The target was a conserved protein from Parvibaculaceae.

Target sequence: MILPADLPYLRWVLLKLLASQGGGYWAADGSLARGLDAIGFGASMAQVRAGLFWLADVSAAEIKTAGENVSARLTQAGLDVVEGRQLVPGIKKPLHLDLEE

Starting nanobody (VHH) sequence: EVQLVESGGGLVQPGGSLRLSCAASGYPFSNLYMGWYRQAPGKGREFVAAITTRGITVYADSVKGRFTISRDNSKNTVYLQMNSLRAEDTAVYYCAALGRDDASNVYWGQGTQVTVSS

Co-folded model of the target and the binder:
């Protein structure tokens, strides 16, 4: 679980994970949680889902359900954030996770 | 602490309708993501519907087109309008909440029984 002050960083990392899987694909919240764990960003499932809902509310991601999972897909607006072409208040690129794929 | 109180459950015939309500307190309601889950006897808890703070809705495939989630921020209440009910919809329905700015835990209501009996 991460601190509330780190939620803006979680949102950016979620967008980055969506971008790295290809922008046209849906990713389940469980898959995103595993991706976060792999890079040492230990968010709870509740935090992952809240992050996805937050991103949907600003149109940076689309959401749907798939079975028991909430799934997300990157939008063009979300891609612009990840690639540094747009700033959205509430999304912050973490310096220590500024690694290239 | 978020507290959630469900109401509106009951017994209904197949094809009938029910409207569930969930009143929330203990957190600014306009900053809660709200949802409904259900649990049938002998089964795990199943996602039904959710609504974001800006009103974006998502539904389980099994209820899409029949159930509508909505919210009234002036009454601190989320609703589930359930139409065209089937025996398979029989379950305890739980209200769930998630804080937008503090997603530390999912908060749960105590549940309300919905029974669809032919």
């Amino acid at each position: 679980m991460i601190l509330p002050a780190d939620l803006p960083y979680l949102r950016w990392v979620l967008l980055k994970l969506l971008a790295s899987q290809g922008g046209g694909y849906w990713a389940a919240d469980g898959s995103l949680a595993r991706g976060l764990d792999a890079i040492g960003f230990g968010a709870s499932m509740a935090q992952v889902r809240a992050g996805l809902f937050w991103l949907a509310d600003v149109s940076a991601a689309e959401i749907k359900t798939a079975g028991e999972n909430v799934s997300a897909r990157l939008t063009q607006a979300g891609l612009d954030v990840v690639e540094g072409r747009q700033l959205v208040p509430g999304i912050k690129k973490p310096l220590h996770l500024d690694l290239e794929e | 602490e978020v507290q959630l109180v469900e109401s509106g459950g009951g017994l209904v015939q197949p094809g009938g309708s029910l409207r569930l309500s969930c009143a929330a307190s203990g957190y600014p309601f306009s900053n809660l993501y709200m949802g409904w889950y259900r649990q049938a006897p002998g089964k795990g808890r199943e996602f039904v519907a959710a609504i974001t703070t800006r009103g974006i809705t998502v539904y389980a495939d099994s209820v899409k087109g029949r159930f509508t989630i909505s919210r009234d921020n002036s009454k601190n209440t989320v609703y589930l309008q359930m139409n065209s009910l089937r025996a398979e919809d029989t379950a305890v329905y739980y209200c769930a909440a998630l804080g937008r700015d503090d997603a530390s835990n999912v908060y749960w209501g105590q549940g309300t029984q919905v029974t669809v009996s032919s």

All structures and all effects of sequence changes were inferred from computer predictions, not measured.

The first design changed the binder's Y to F at position 33 and T to V at 52. Y33, in CDR1, had rested against target A50 and F53 and hydrogen-bonded to the backbone of target W54. T52, in CDR2, had touched target F53 and hydrogen-bonded to D57. The predicted affinity fell far below that of the starting binder. No reliable pose emerged, but each substitution removed a hydroxyl, so lost hydrogen bonds were a plausible cause.

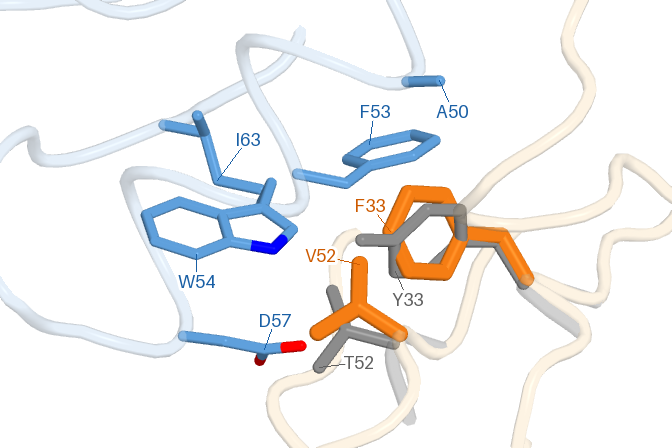
Y to F at 33 and T to V at 52, overlaid on the earlier pose, with old side chains gray, new ones orange and target residues, including F53, W54 and D57, blue. Throughout, dashed lines are the polar contacts of just the one model drawn; some don't hold up in repeat predictions, and the text doesn't count them.

The second design changed R to N at position 54 and L to P at 98. R54 had leaned on target D57, and L98, in CDR3, on target A46, R49, A50 and F53. This variant was predicted to bind far less tightly than the start, still the current lead. Its placement was uncertain. Proline may have distorted the base of CDR3, though neither substitution was isolated.

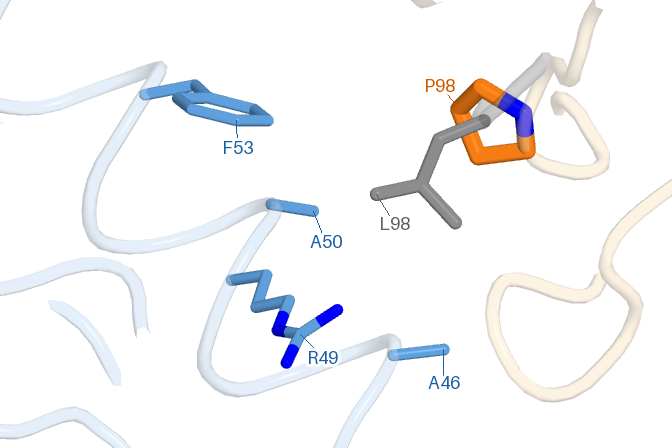
L to P at 98, overlaid on the earlier pose near target A46, R49, A50 and F53.

Next came V to Y at position 58, L to W at 98, A to V at 103 and S to W at 104. V58 had contacted target strand residues I63 and T65, L98 and A103 had met the target helix, and S104 had grazed target M1. With these substitutions, modelled binding became much looser. No dependable contacts could be read, but four larger side chains may have crowded the interface.

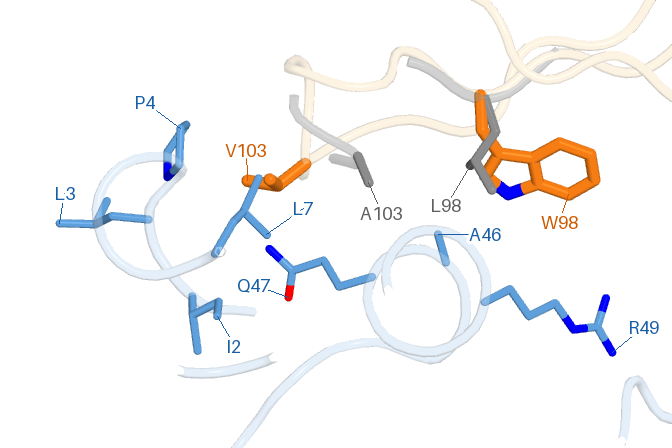
L to W at 98 and A to V at 103, overlaid on the earlier pose near target A46, Q47 and R49.

The fourth design combined T to P at position 53, R to K at 54, L to G at 98 and R to S at 100. T53 had hydrogen-bonded to target D57, which R54 also touched, while L98 lay on the helix and R100 on target W54. In the prediction, the set seemed to hurt binding badly. The pose was unresolved, perhaps because the shorter CDR3 side chains left the helix uncovered.

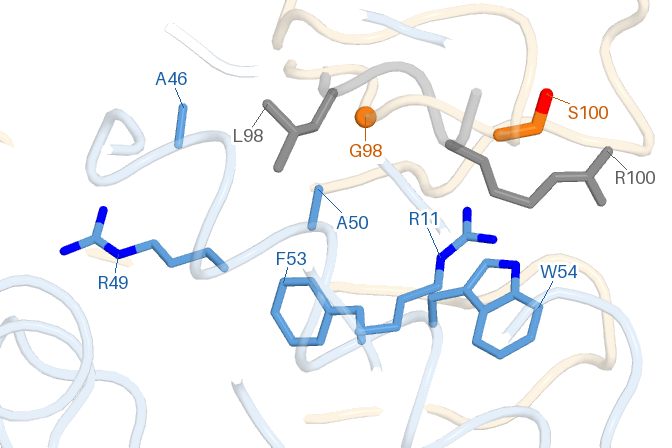
L to G at 98 and R to S at 100, with target R49, A50, F53 and W54.

The fifth design changed Y to F at position 33, T to K at 52, V to T at 58 and A to L at 103. Y33 and T52 had hydrogen-bonded to the target helix, V58 had met the strand, and A103 had touched target Q47. Computed affinity trailed the current lead's by a wide margin. There was no trustworthy pose, and losing the same two hydroxyls as in the first design may have contributed.

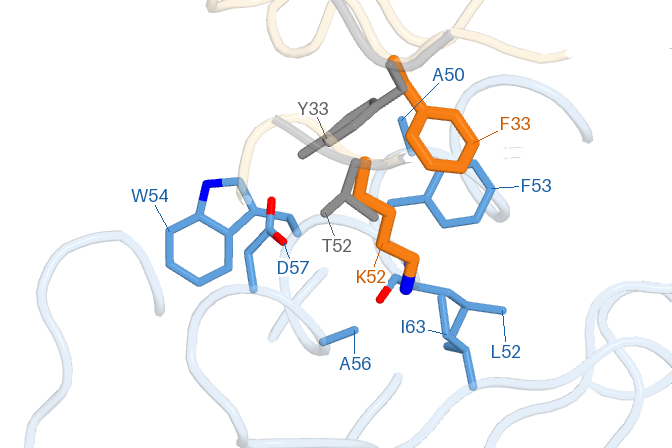
Y to F at 33 and T to K at 52, overlaid on the earlier pose near target F53, W54 and D57.

The sixth design changed only R to G at position 54, where arginine had lain against target D57. This variant was predicted to bind more tightly and became the current lead. The G54 backbone hydrogen-bonded to D57, binder I56 gained contact with target I63, and L98 lost contact with target F53. Glycine's flexibility probably let CDR2 offer its backbone to the carboxylate, which apparently mattered more than a nearby positive charge.

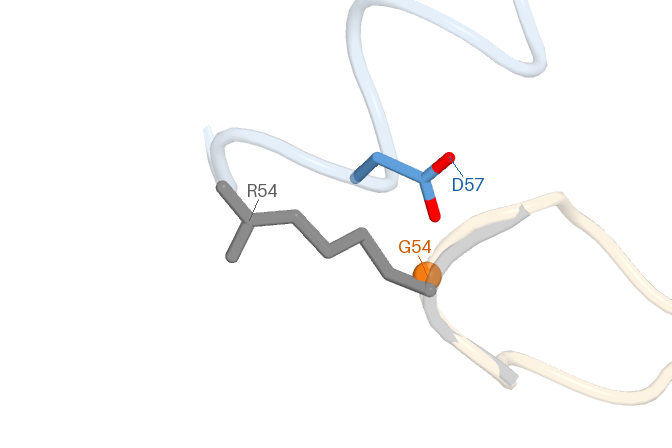
R to G at 54, beside target D57.

Onto that lead went Y to L at position 33, T to W at 52, D to Y at 101 and V to I at 106. Y33 and T52 had both met target F53, while D101 had only brushed target P4 and L7, and V106 target A46. So altered, the binder was expected to hold much more loosely. It could not be placed reliably. Tryptophan may have been too bulky at 52, and both hydrogen-bonding hydroxyls were again missing.

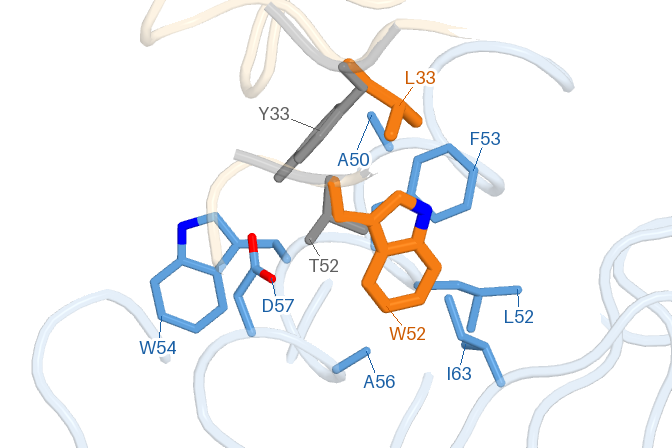
T to W at 52 and Y to L at 33, overlaid on the earlier pose near target F53, W54 and D57.

The eighth design changed V to I at position 58, which had lain along target I63, K64 and T65. This seemed to matter little for predicted binding, and the lead kept valine. Isoleucine touched target I63 and V70 instead, suggesting an even exchange of packing.

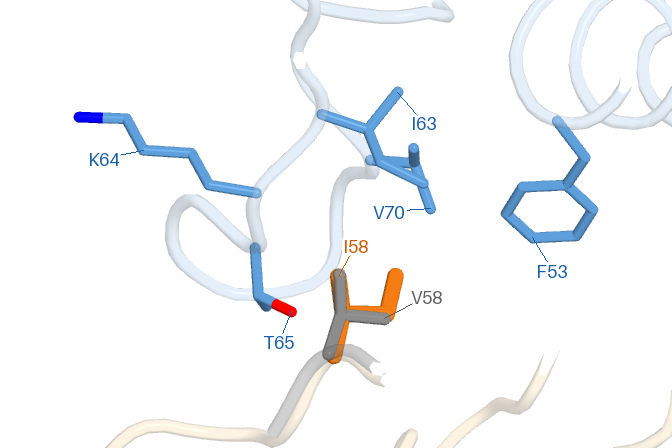
V to I at 58, with target I63, K64, T65 and V70.

The ninth design changed G to K at position 99 and A to P at 103, both in CDR3. G99 had skimmed target A50, and A103 had rested on Q47. The pair's predicted affinity exceeded the current lead's, and both were carried forward with G54. K99 made no consistent target contact, whereas P103 nestled against target L7, Q47 and A50, its backbone hydrogen-bonding to that of Q47. The proline ring may have added nonpolar contact and stiffened the loop, but its effect was not separated from lysine's.

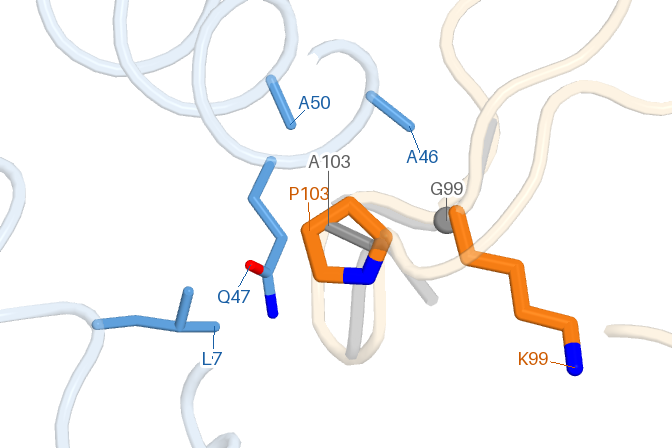
A to P at 103 and G to K at 99, with target L7, Q47 and A50.

The tenth design changed Y to R at position 33, G to S at 54, L to P at 98 and D to G at 102. Y33 and G54 had hydrogen-bonded to target W54 and D57 respectively, L98 had touched target A50, and D102 had grazed target P4. The variant was predicted to bind far less tightly than the current lead. With no settled pose, the lost tyrosine and the proline at 98 were only suspects.

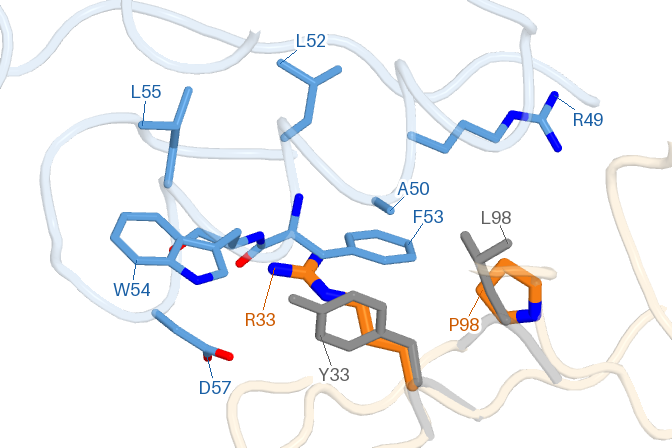
Y to R at 33 and L to P at 98, overlaid on the earlier pose near target A50, F53 and W54.

Then came Y to L at position 33, D to H at 101, P to W at 103 and N to Y at 105. Y33 and P103 had sat against the target helix, D101 had brushed target P4 and L7, and N105 had lacked a steady partner. With these in place, modelled binding loosened greatly. No credible pose resulted, possibly because two closely fitting residues changed at once.

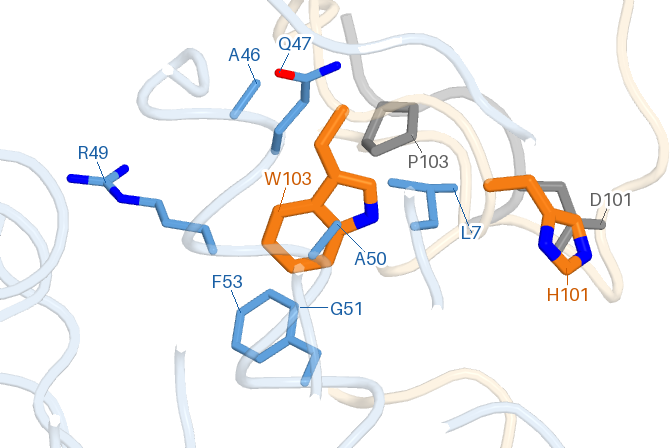
P to W at 103 and D to H at 101, overlaid on the earlier pose near target L7, Q47 and A50.

The twelfth design changed V to Q at position 106, which had scarcely reached target A46. The substitution appeared neutral for predicted binding, and the lead stood. Glutamine touched A46 just as lightly, probably leaving little to gain or lose.

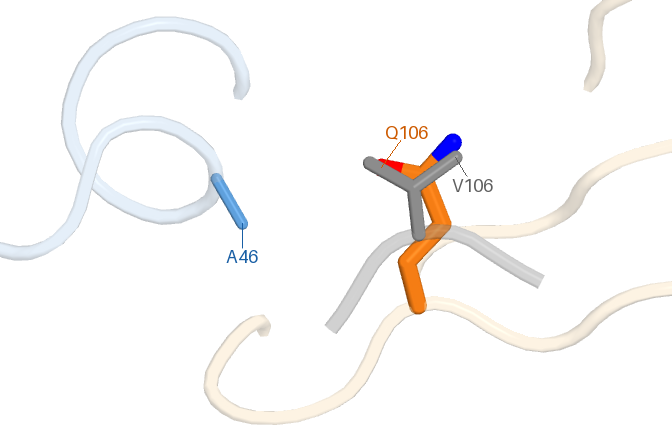
V to Q at 106, near target A46.

The thirteenth design changed S to D at position 104, previously in glancing contact with target M1, S44 and A46. Computed affinity roughly equalled that of the current lead, which was retained. Aspartate only brushed A46, and binder T52 regained packing against target D57. Position 104 seemed too peripheral for the charge to matter.

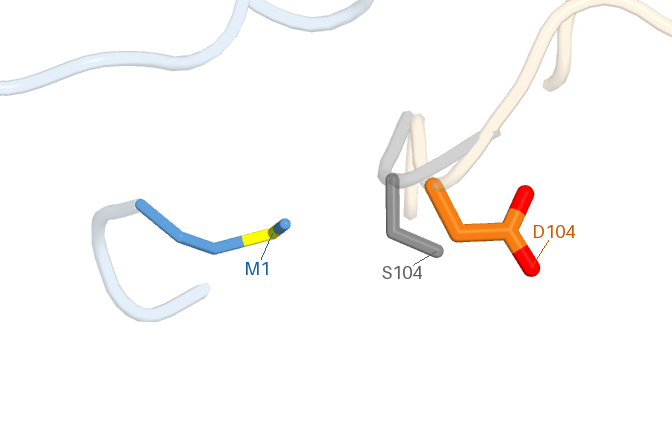
S to D at 104, near target M1.

The fourteenth design joined G to S at position 55 with V to I at 58, S to D at 104 and V to Q at 106. V58 had lain on the target strand, G55 had grazed target D57, and S104 and V106 had made only light contacts. This variant was predicted to bind more tightly and became the current lead. Q106 now hydrogen-bonded to target R49, and I58 met target F53 and I63, while S55 and D104 stayed marginal. The binder's own A50 reached target F53, T52 packed against target D57, and L98 left target A50. Three of these substitutions had been neutral singly, so the gain may have come from their cooperation, from S55, or both.

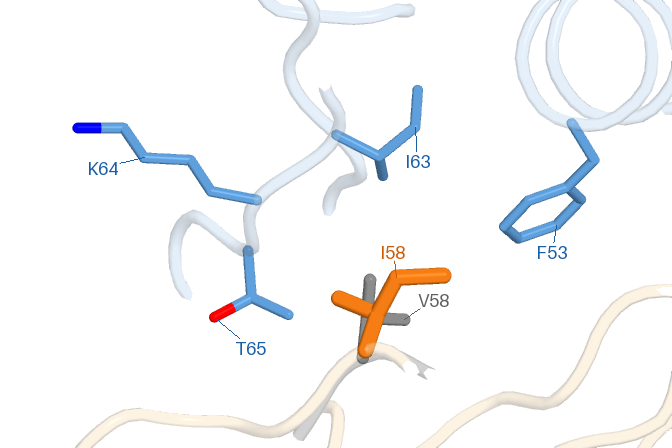
V to I at 58, with target F53, I63, K64 and T65.

The fifteenth design changed Y to S at position 33, where tyrosine had covered target A50, F53 and W54 and hydrogen-bonded to the W54 backbone. With serine there, predicted binding was far weaker, and no reliable pose remained. Serine was presumably too short to replace either the ring's packing or its hydroxyl's reach.

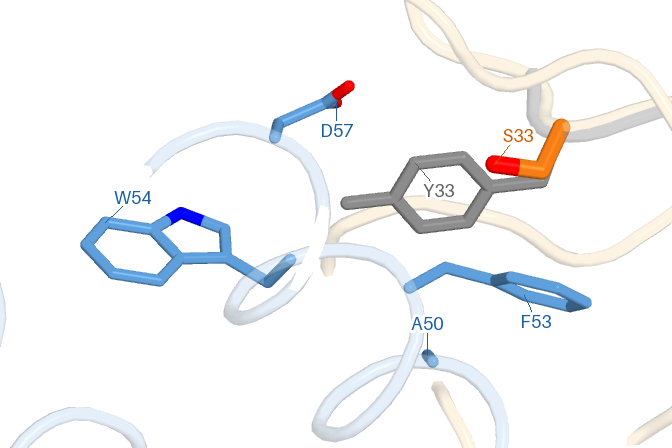
Y to S at 33, overlaid on the earlier pose near target A50, F53 and W54.

The sixteenth design changed T to N at position 53 and D to L at 101. T53 had hydrogen-bonded to target D57, and D101 had skimmed target P4 and L7. The pair seemed to leave predicted binding about unchanged and was not kept. N53 lost the hydrogen bond and L101 stayed peripheral. Contacts gained elsewhere may have compensated: binder F47 met target V70, and the P103 backbone hydrogen-bonded to target Q47.

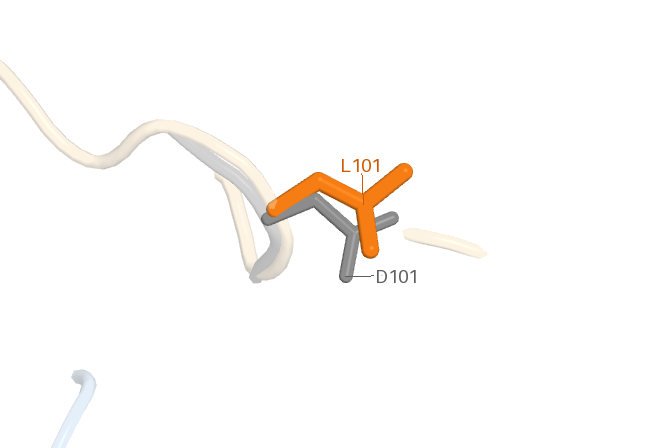
D to L at 101, with no target residue close enough to draw.

The best design overall was the fourteenth, predicted to bind far better than the start. It carried G54, S55, I58, K99, P103, D104 and Q106.

Final sequence: EVQLVESGGGLVQPGGSLRLSCAASGYPFSNLYMGWYRQAPGKGREFVAAITTGSITIYADSVKGRFTISRDNSKNTVYLQMNSLRAEDTAVYYCAALKRDDPDNQYWGQGTQVTVSS

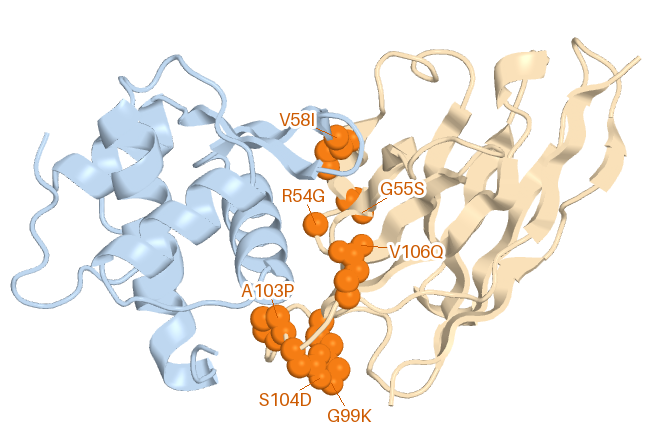
The final complex, with the target pale blue, the binder pale orange and side chains that differ from the start as orange spheres.

The predictions favored a binder that covered the target helix with nonpolar side chains and flanked them with hydrogen bonds. Tyrosine at 33 had the clearest support, since every design replacing it fared far worse, including one with no other change. It surrounded target F53 together with binder A50, T52, I58 and L98. Target D57 was best served by a compact CDR2, with threonine hydroxyls at 52 and 53 and a glycine backbone at 54, though the bond from 53 appeared dispensable. In CDR3, the favored design set proline at 103 against target L7, Q47 and A50, and arginine at 100 against target W54. Polar Q106 and framework Y37 hydrogen-bonded to target R49, while framework F47 lay on target T65.

Positions 101, 104 and 106 tolerated some variation. The predictions disfavored losing Y33 and, on evidence from combined substitutions only, replacing T52 or L98 or putting bulky side chains at 103.